# Fitting a nanobody to a PIN domain-containing protein

The site on this PIN domain-containing protein posed a problem of mixed chemistry. Its helices, strands and loops placed leucines and a proline beside amides, charged groups and exposed backbone, so a binder had to cover nonpolar surface without stranding polar atoms. All structures and effects described here were computed, and none was measured experimentally.

Target sequence: MQQVLIDACGWVACIDAKLNIDQAMETLLGPCEWLLLPSVFDELNRLQEDRGRAKPLLLNMLEAKSTRVEDESRSHTDDALLSHAQEHGCAVLTVDTELKRRLYEANVQVIEVRQNNRLHLIDSL

Starting nanobody (VHH): EVQLVESGGGLVKPGGSLRLSCAASGFTFSDYTMAWFRQAPGKEREFVSAIESDGSTYYADSVKGRFTISRDNAKNSLYLQMNSLRAEDTAVYYCAARNDRGKRYFALRNLVWGQGTLVTVSS

The two are predicted to dock like this:
């Protein structure tokens, strides 16, 4: 089963695009497992507080559908995402330009939300 | 070099059946997860079905109960039995391979895909 690490900005982009994220992932990759780092979930909770109740990030759904994974490196979130993806062969959902570049150069599959409100695997930078 | 060659497509009426084949060479077939994807005109490529090296199978919701994936490791071949075909199943069907030891599909930019096989479902 394909594993997908969720980056905070990637999740926010999916929510703002009003994607059916489950269906979009399955259409793109087939069956997959969502992986959630503690630092990503912490960041999303802070973003939810800043956004207020009118702009929910649906974090209960994210938590219920994700497998929690440990960040054994205790590094910055972007470094932890890259390290975990390389070790376990995960794809990464993100829209962060610098992280996308690092992942692409490391031959990690990157999933992003594009202007057509669909998920895409990056095939070039 | 890895090669994947799809066959078995054609024109069929709604409710009909087809069986697709994918002949594989250039790798240890029994070690790979094999999959079918499809692309309808004007749409993005989408997942249809996969079968892991251990025989575990997966299906997109749109095809569950109608399509059956199988493999024959002795013949290095992947199959898709498609029953109860519908107009929305019209697409070019592609075979794909993932090395399970590498834990990822071939990168789309570096894919070894066949040219695909066209399935047209029309009354």
């Amino acid at each position: 089963m394909q594993q997908v690490l969720i980056d905070a900005c990637g999740w926010v982009a999916c929510i703002d695009a009003k994607l059916n994220i489950d269906q979009a992932m399955e259409t793109l990759l087939g069956p997959c497992e969502w992986l959630l780092l503690p630092s990503v979930f912490d960041e999303l909770n802070r973003l939810q507080e800043d956004r207020g109740r009118a702009k929910p990030l649906l974090l209960n759904m994210l938590e219920a559908k994700s497998t929690r994974v440990e960040d054994e490196s205790r590094s910055h979130t972007d470094d932890a995402l890259l390290s975990h993806a390389q070790e376990h062969g995960c794809a990464v959902l993100t829209v962060d330009t610098e992280l996308k570049r690092r992942l692409y150069e490391a031959n990690v599959q990157v999933i992003e939300v594009r202007q057509n409100n669909r998920l895409h695997l990056i095939d070039s930078l | 070099e890895v090669q994947l060659v799809e066959s078995g497509g054609g024109l069929v009426k709604p409710g009909g059946s087809l069986r697709l084949s994918c002949a594989a060479s250039g790798f240890t077939f029994s070690d790979y997860t094999m999959a079918w994807f499809r692309q309808a005109p004007g749409k993005e490529r989408e997942f249809v079905s996969a079968i892991e090296s251990d025989g575990s199978t997966y299906y997109a919701d749109s095809v569950k109960g109608r399509f059956t994936i199988s493999r024959d490791n002795a013949k290095n071949s992947l199959y898709l039995q498609m029953n109860s075909l519908r107009a929305e199943d019209t697409a070019v069907y592609y075979c794909a391979a993932r090395n399970d030891r590498g834990k990822r599909y071939f990168a789309l930019r570096n894919l070894v895909w066949g040219q695909g096989t066209l399935v047209t479902v029309s009354s």

Residues are numbered sequentially along each chain, not by an antibody scheme. Initially, binder framework residue E44 lay against target H120. Binder F47 made a backbone-to-backbone hydrogen bond with target T27 and covered L29, G30 and P31, while Y58 in the binder's CDR2 also met that proline. Each mutant was made from, and compared with, the best design so far, called the working design.

## 1. Y105->R and N110->L

In the binder's CDR3, Y105 grazed target Q2 and N110 had no steady partner. With both substitutions, the modelled interaction became much stronger, and this mutant became the working design. In a shifted pose, R105 lay against target Q86 and hydrogen-bonded to its backbone, while L110 met target Q109. Either substitution could have supplied the gain.

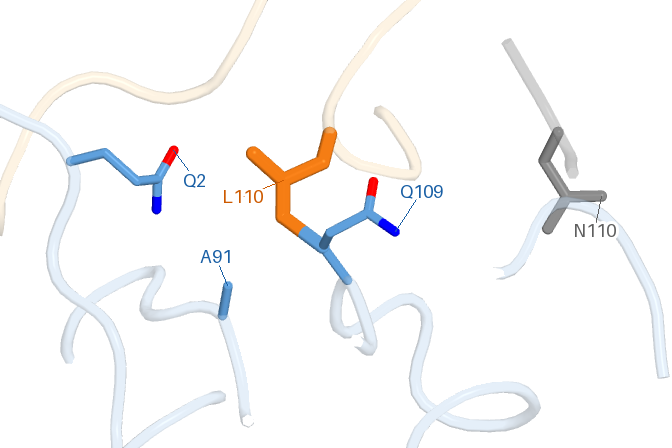
N110->L near target Q2, A91 and Q109, with the old binder laid onto the new pose (old side chain gray, new orange, target blue). Only one of the repeated predictions is pictured each time, with dashes for its possible hydrogen bonds; the discussion ignores those that don't recur across predictions.

## 2. S53->A

Binder S53, in CDR2, made no lasting target contact. Alanine was predicted to destabilize the complex and was dropped. It too had no partner, but the pose moved and binder R101 lost its salt bridge to target E33, suggesting an indirect effect.

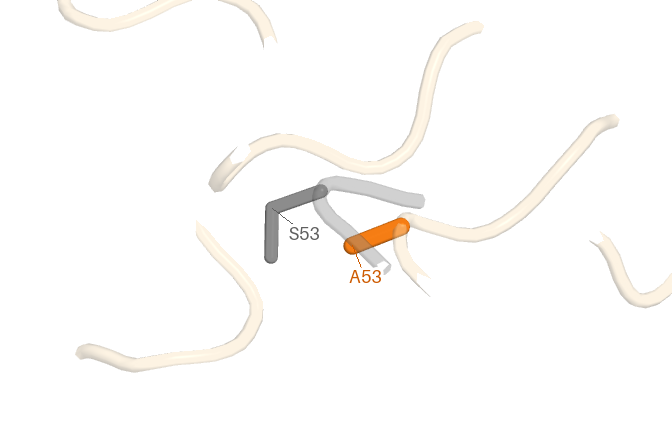
S53->A, with no target residue close enough to draw.

## 3. E52->S

Binder E52, also in CDR2, hydrogen-bonded to the backbone of target M1. The modelled interface deteriorated with serine, so glutamate stayed. The pose shifted and S52 found no partner, probably because it was too short to reach that backbone.

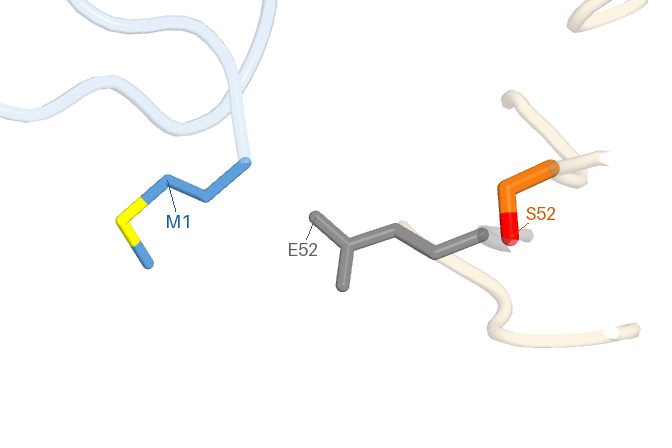
E52->S beside target M1.

## 4. R104->Y and F106->L

In CDR3, binder R104 brushed target E87 and G89, and binder F106 brushed target N107. The pair of substitutions weakened the modelled interaction and was discarded. Neither new side chain held a contact, and binder F47 came off target L29. Their separate contributions could not be read from this mutant.

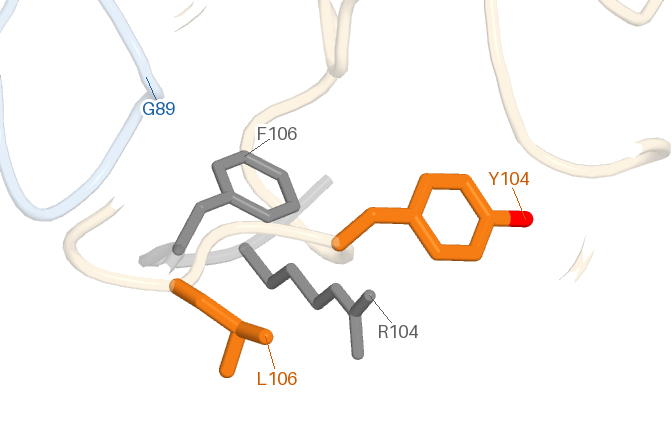
R104->Y and F106->L near target G89.

## 5. G102->V

Binder G102, in CDR3, lightly touched target Q3 and H88. Valine made the modelled interface deteriorate sharply and was rejected. It only skimmed target E87, H88 and G89. As the pose moved, binder F47 traded packing on target L29 for T27, and binder R101 lost its salt bridge. The loop may have needed glycine's small size or backbone freedom.

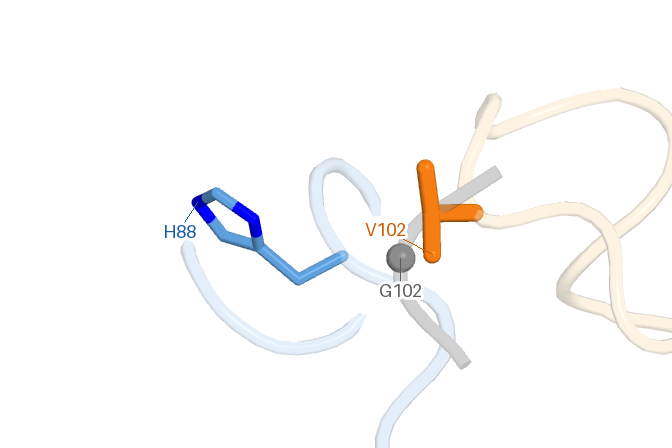
G102->V beside target H88.

## 6. R109->T

Binder R109, in CDR3, rested on target Y104 and hydrogen-bonded to its backbone. The modelled interaction got weaker with threonine, and arginine remained. T109 bonded to the backbone of target N107 instead, and the salt bridge from binder R101 disappeared. The shorter side chain apparently could not replace arginine's reach and packing.

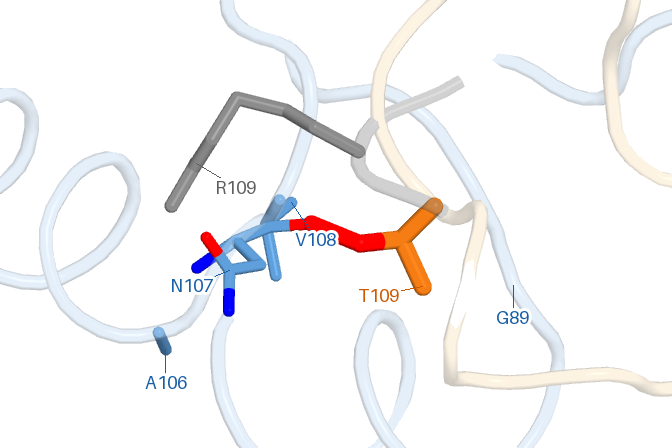
R109->T near target G89, A106, N107 and V108, with the old binder laid onto the new pose.

## 7. F106->L

Binder F106, in marginal contact with target N107, was now replaced alone. Predicted stability was essentially unchanged, and phenylalanine was retained. L106 made no steady contact, so the ring seemed dispensable, pointing to R104->Y as the likely liability in mutant 4.

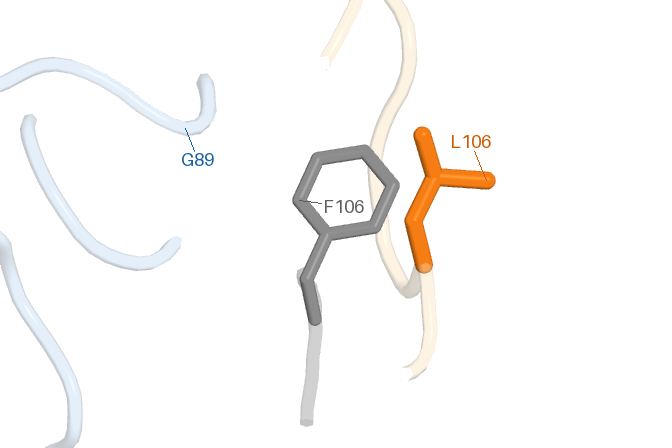
F106->L near target G89.

## 8. R98->S and R101->Q

In CDR3, binder R98 hydrogen-bonded to the backbone of target L29, while binder R101 lay against target Q3 and paired with E33. Replacing both was predicted to destabilize the complex severely, so both arginines stayed. No reliable pose emerged. Losing their polar contacts was a plausible cause, though neither substitution was isolated.

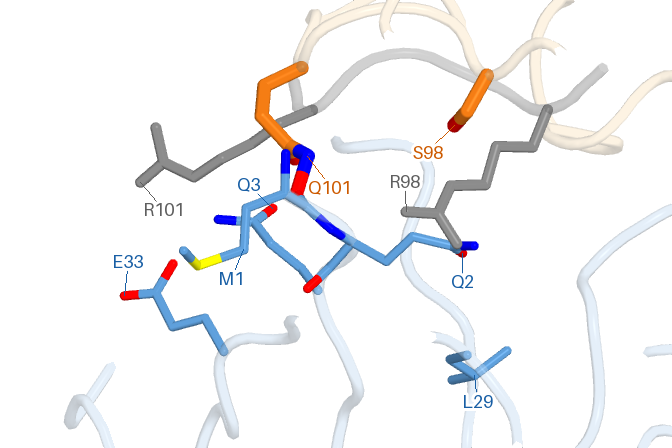
R98->S and R101->Q with target M1, Q2, Q3, L29 and E33.

## 9. R105->L

Binder R105 contacted target Q86 through packing and a hydrogen bond to its backbone. Leucine weakened the modelled interaction and was not kept. L105 had no steady partner, although binder F47 gained packing against target T27. Arginine's ability to donate a hydrogen bond probably mattered in this pose.

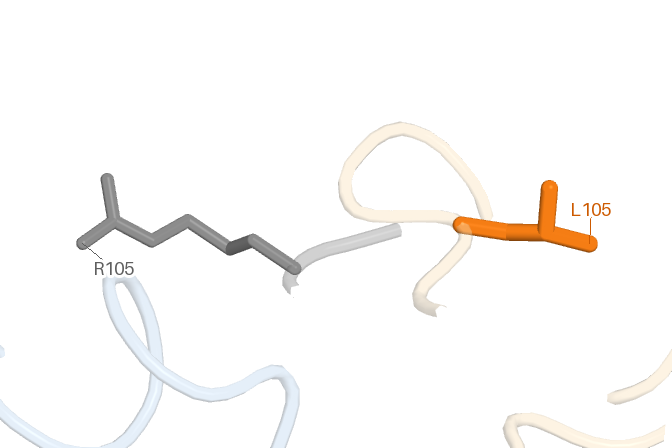
R105->L, with the old binder laid onto the new pose and no target residue close enough to draw.

## 10. L111->F

Binder L111, in CDR3, sat against target L121. The modelled interface improved with phenylalanine, which entered the working design. In the new pose, F111 covered target L29, binder F47 moved from that leucine to target E26 and T27, and binder L108 reached target Y104. This packing apparently outweighed the loss of binder R98's hydrogen bond and R101's salt bridge.

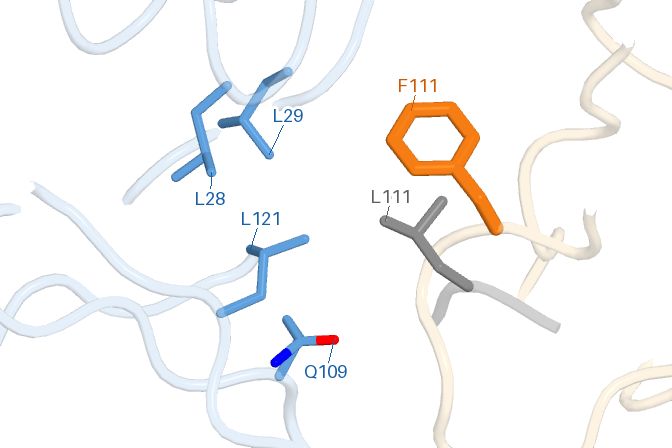
L111->F among target L28, L29, Q109 and L121.

## 11. L108->Q

Binder L108, in CDR3, now leaned on target Y104 and N107. Glutamine left the modelled interaction about as strong, and leucine stayed. Q108 preserved both contacts and added a hydrogen bond to target Y104, whose benefit may only have repaid the cost of desolvating the amide.

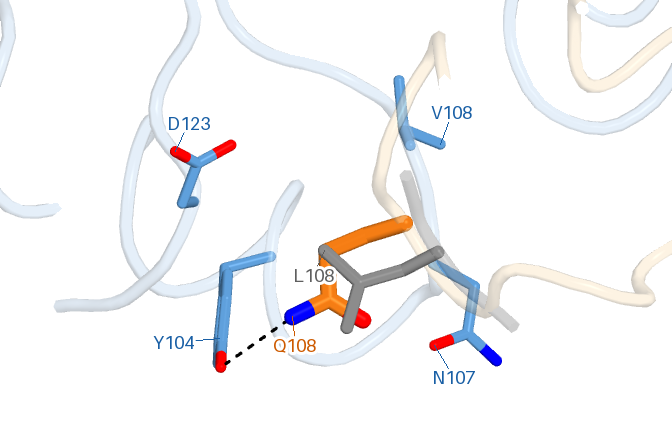
L108->Q with target Y104, N107, V108 and D123.

## 12. F106->Y and L108->S

Binder F106 had no steady partner in this pose, whereas L108 touched target Y104 and N107. The modelled interface held level, and the working design stood. Y106 remained unengaged and S108 kept only target N107, suggesting that neither position depended on a strictly hydrophobic side chain.

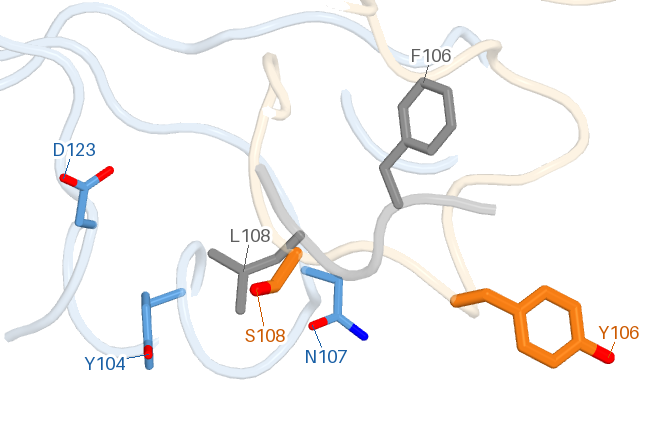
F106->Y and L108->S near target Y104, N107 and D123.

## 13. L108->S and F111->Y

Binder L108 lay against target Y104 and N107, and binder F111 against target L29. Together these substitutions greatly weakened the modelled interaction and were dropped. The pose shifted, leaving S108 grazing target N107 and Q109 and Y111 scarcely reaching target L29, although binder L110 gained target A91. Since S108 had been tolerated in mutant 12, the likelier cause was tyrosine's hydroxyl entering nonpolar surroundings.

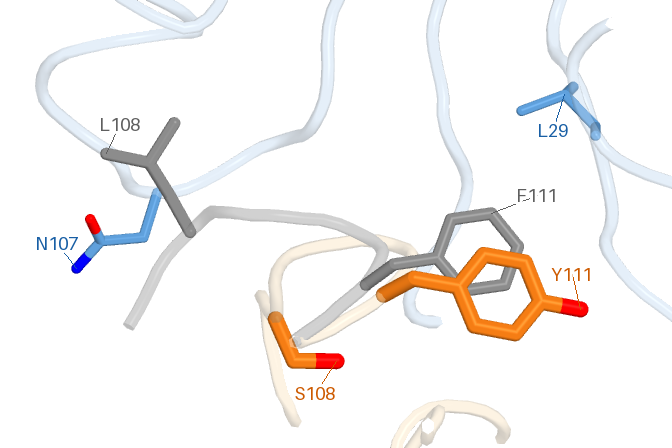
L108->S and F111->Y near target L29 and N107, with the old binder laid onto the new pose.

## 14. L110->N

Binder L110 packed against target Q2 and Q109 and made a backbone hydrogen bond to the latter. Restoring the original asparagine was predicted to destabilize the complex, so leucine remained. In an altered pose, N110 only brushed target N107 and Q109. Binder L108 lost both contacts, though binder R98 regained its bond to target L29. Leucine's nonpolar surface probably helped seat this stretch of CDR3.

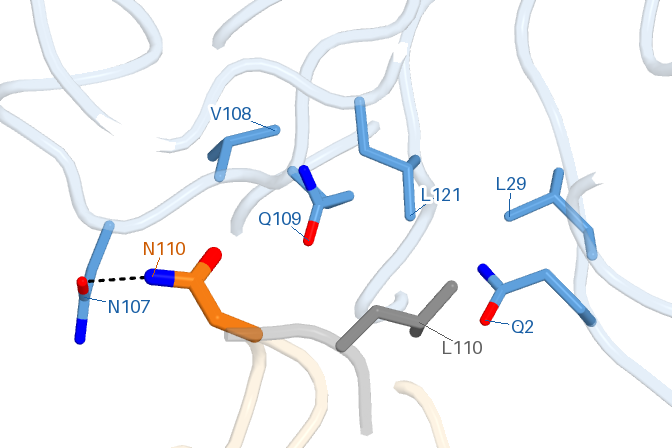
L110->N among target Q2, L29, N107, V108, Q109 and L121.

## 15. Y58->M

Binder Y58, in CDR2, spanned target M1 and P31. With methionine the modelled interface deteriorated markedly, and tyrosine was kept. M58 held only target P31, the pose moved, and binder L108 left target Y104. A broad, rigid ring seemed better suited than a flexible chain to covering both partners.

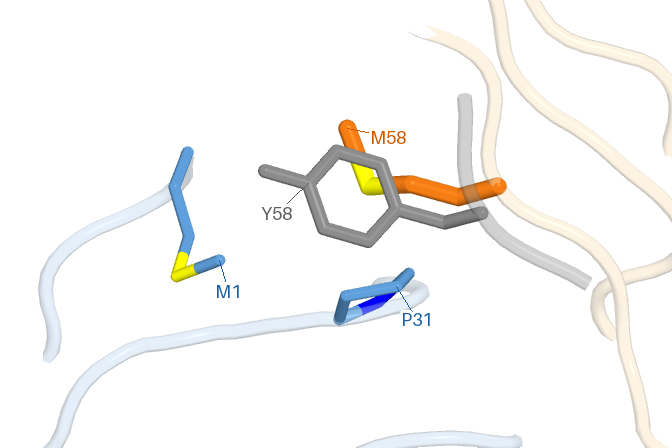
Y58->M beside target M1 and P31.

## 16. L108->I and L110->N

Binder L108 contacted target Y104 and N107, while binder L110 engaged target Q2 and Q109. The modelled interaction became far weaker, and neither substitution was adopted. After a pose shift, I108 hardly reached target N107 and N110 kept only packing against target Q109, although binder E44 gained a hydrogen bond to target H120. The loss exceeded that from L110->N alone, so isoleucine's branching near the backbone may have added a penalty.

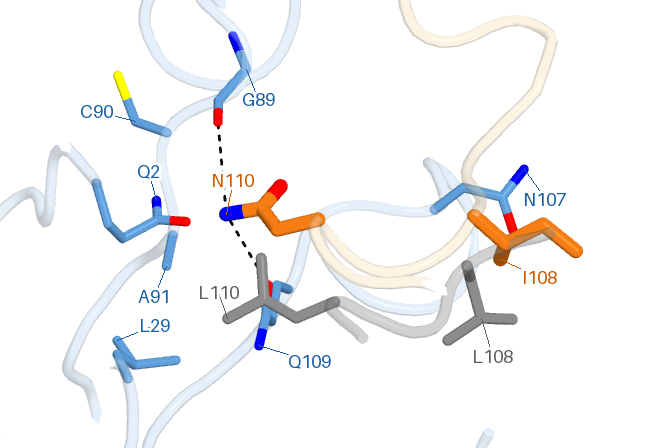
L108->I and L110->N with target Q2, L29, A91, N107 and Q109 among the residues drawn.

## 17. R105->G

Binder R105 no longer had a steady target contact in the working design. Glycine was predicted to stabilize the complex and was carried forward. G105 made no contact itself, but binder F37 gained target L28, binder A50 gained target P31, and binder R98 bonded again to the backbone of target L29. Binder L108 lost target Y104. With arginine disengaged, glycine may have let the loop settle in a way that tyrosine or leucine would not.

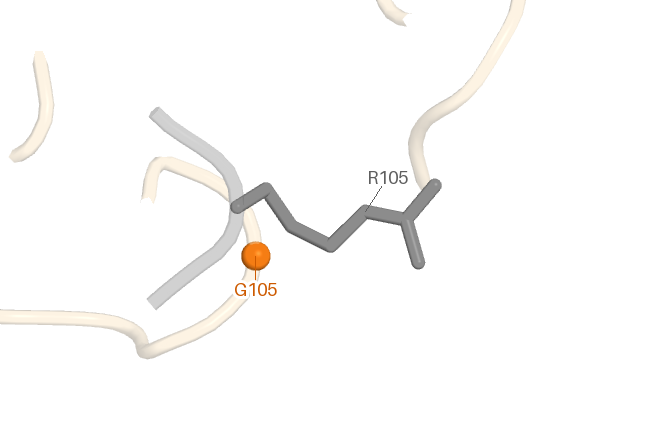
R105->G, with no target residue close enough to draw.

## What the predictions favored

Mutant 17 was the best overall. It differed from the start by Y105->G, N110->L and L111->F, and had a confidently modelled interface and a far stronger predicted interaction.

Final sequence: EVQLVESGGGLVKPGGSLRLSCAASGFTFSDYTMAWFRQAPGKEREFVSAIESDGSTYYADSVKGRFTISRDNAKNSLYLQMNSLRAEDTAVYYCAARNDRGKRGFALRLFVWGQGTLVTVSS

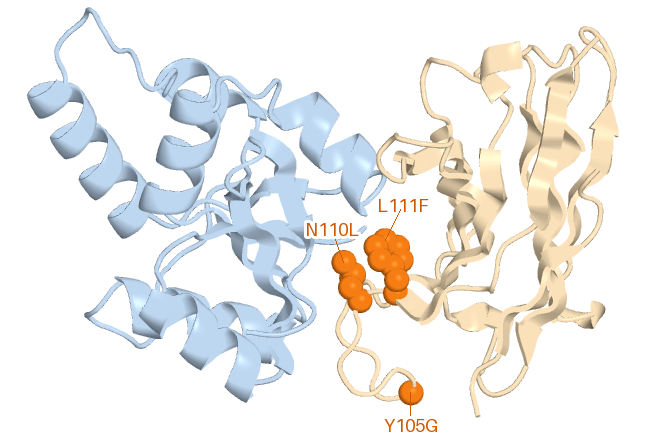
The final complex, with the target pale blue, the binder pale orange and side chains that differ from the start as orange spheres.

The predictions favored aromatic and aliphatic cover for the target's nonpolar patch. Binder F111 met target L29 and L121, binder L110 met target Q2, Q109 and L121, and binder Y58 bridged target M1 and P31. Binder F37, F47 and A50 covered target E26 through P31, but were never varied.

Polar contacts went mainly to target backbone: binder E52 and D100 bonded to target M1, and binder R98 to target L29 and P31. The models supported keeping the long polar side chains at binder 52, 98, 101 and 109, although 98 and 101 were tested only together. They also favored glycine at 102 and, in the later pose, at 105, while 106 and 108 tolerated some variety.

The predictions argued against polar replacements at binder 110 and probably 111, removing the ring at 58, valine at 102 and possibly isoleucine at 108. They also favored leaving binder S53 and probably R104 alone, even though neither made much contact with the target.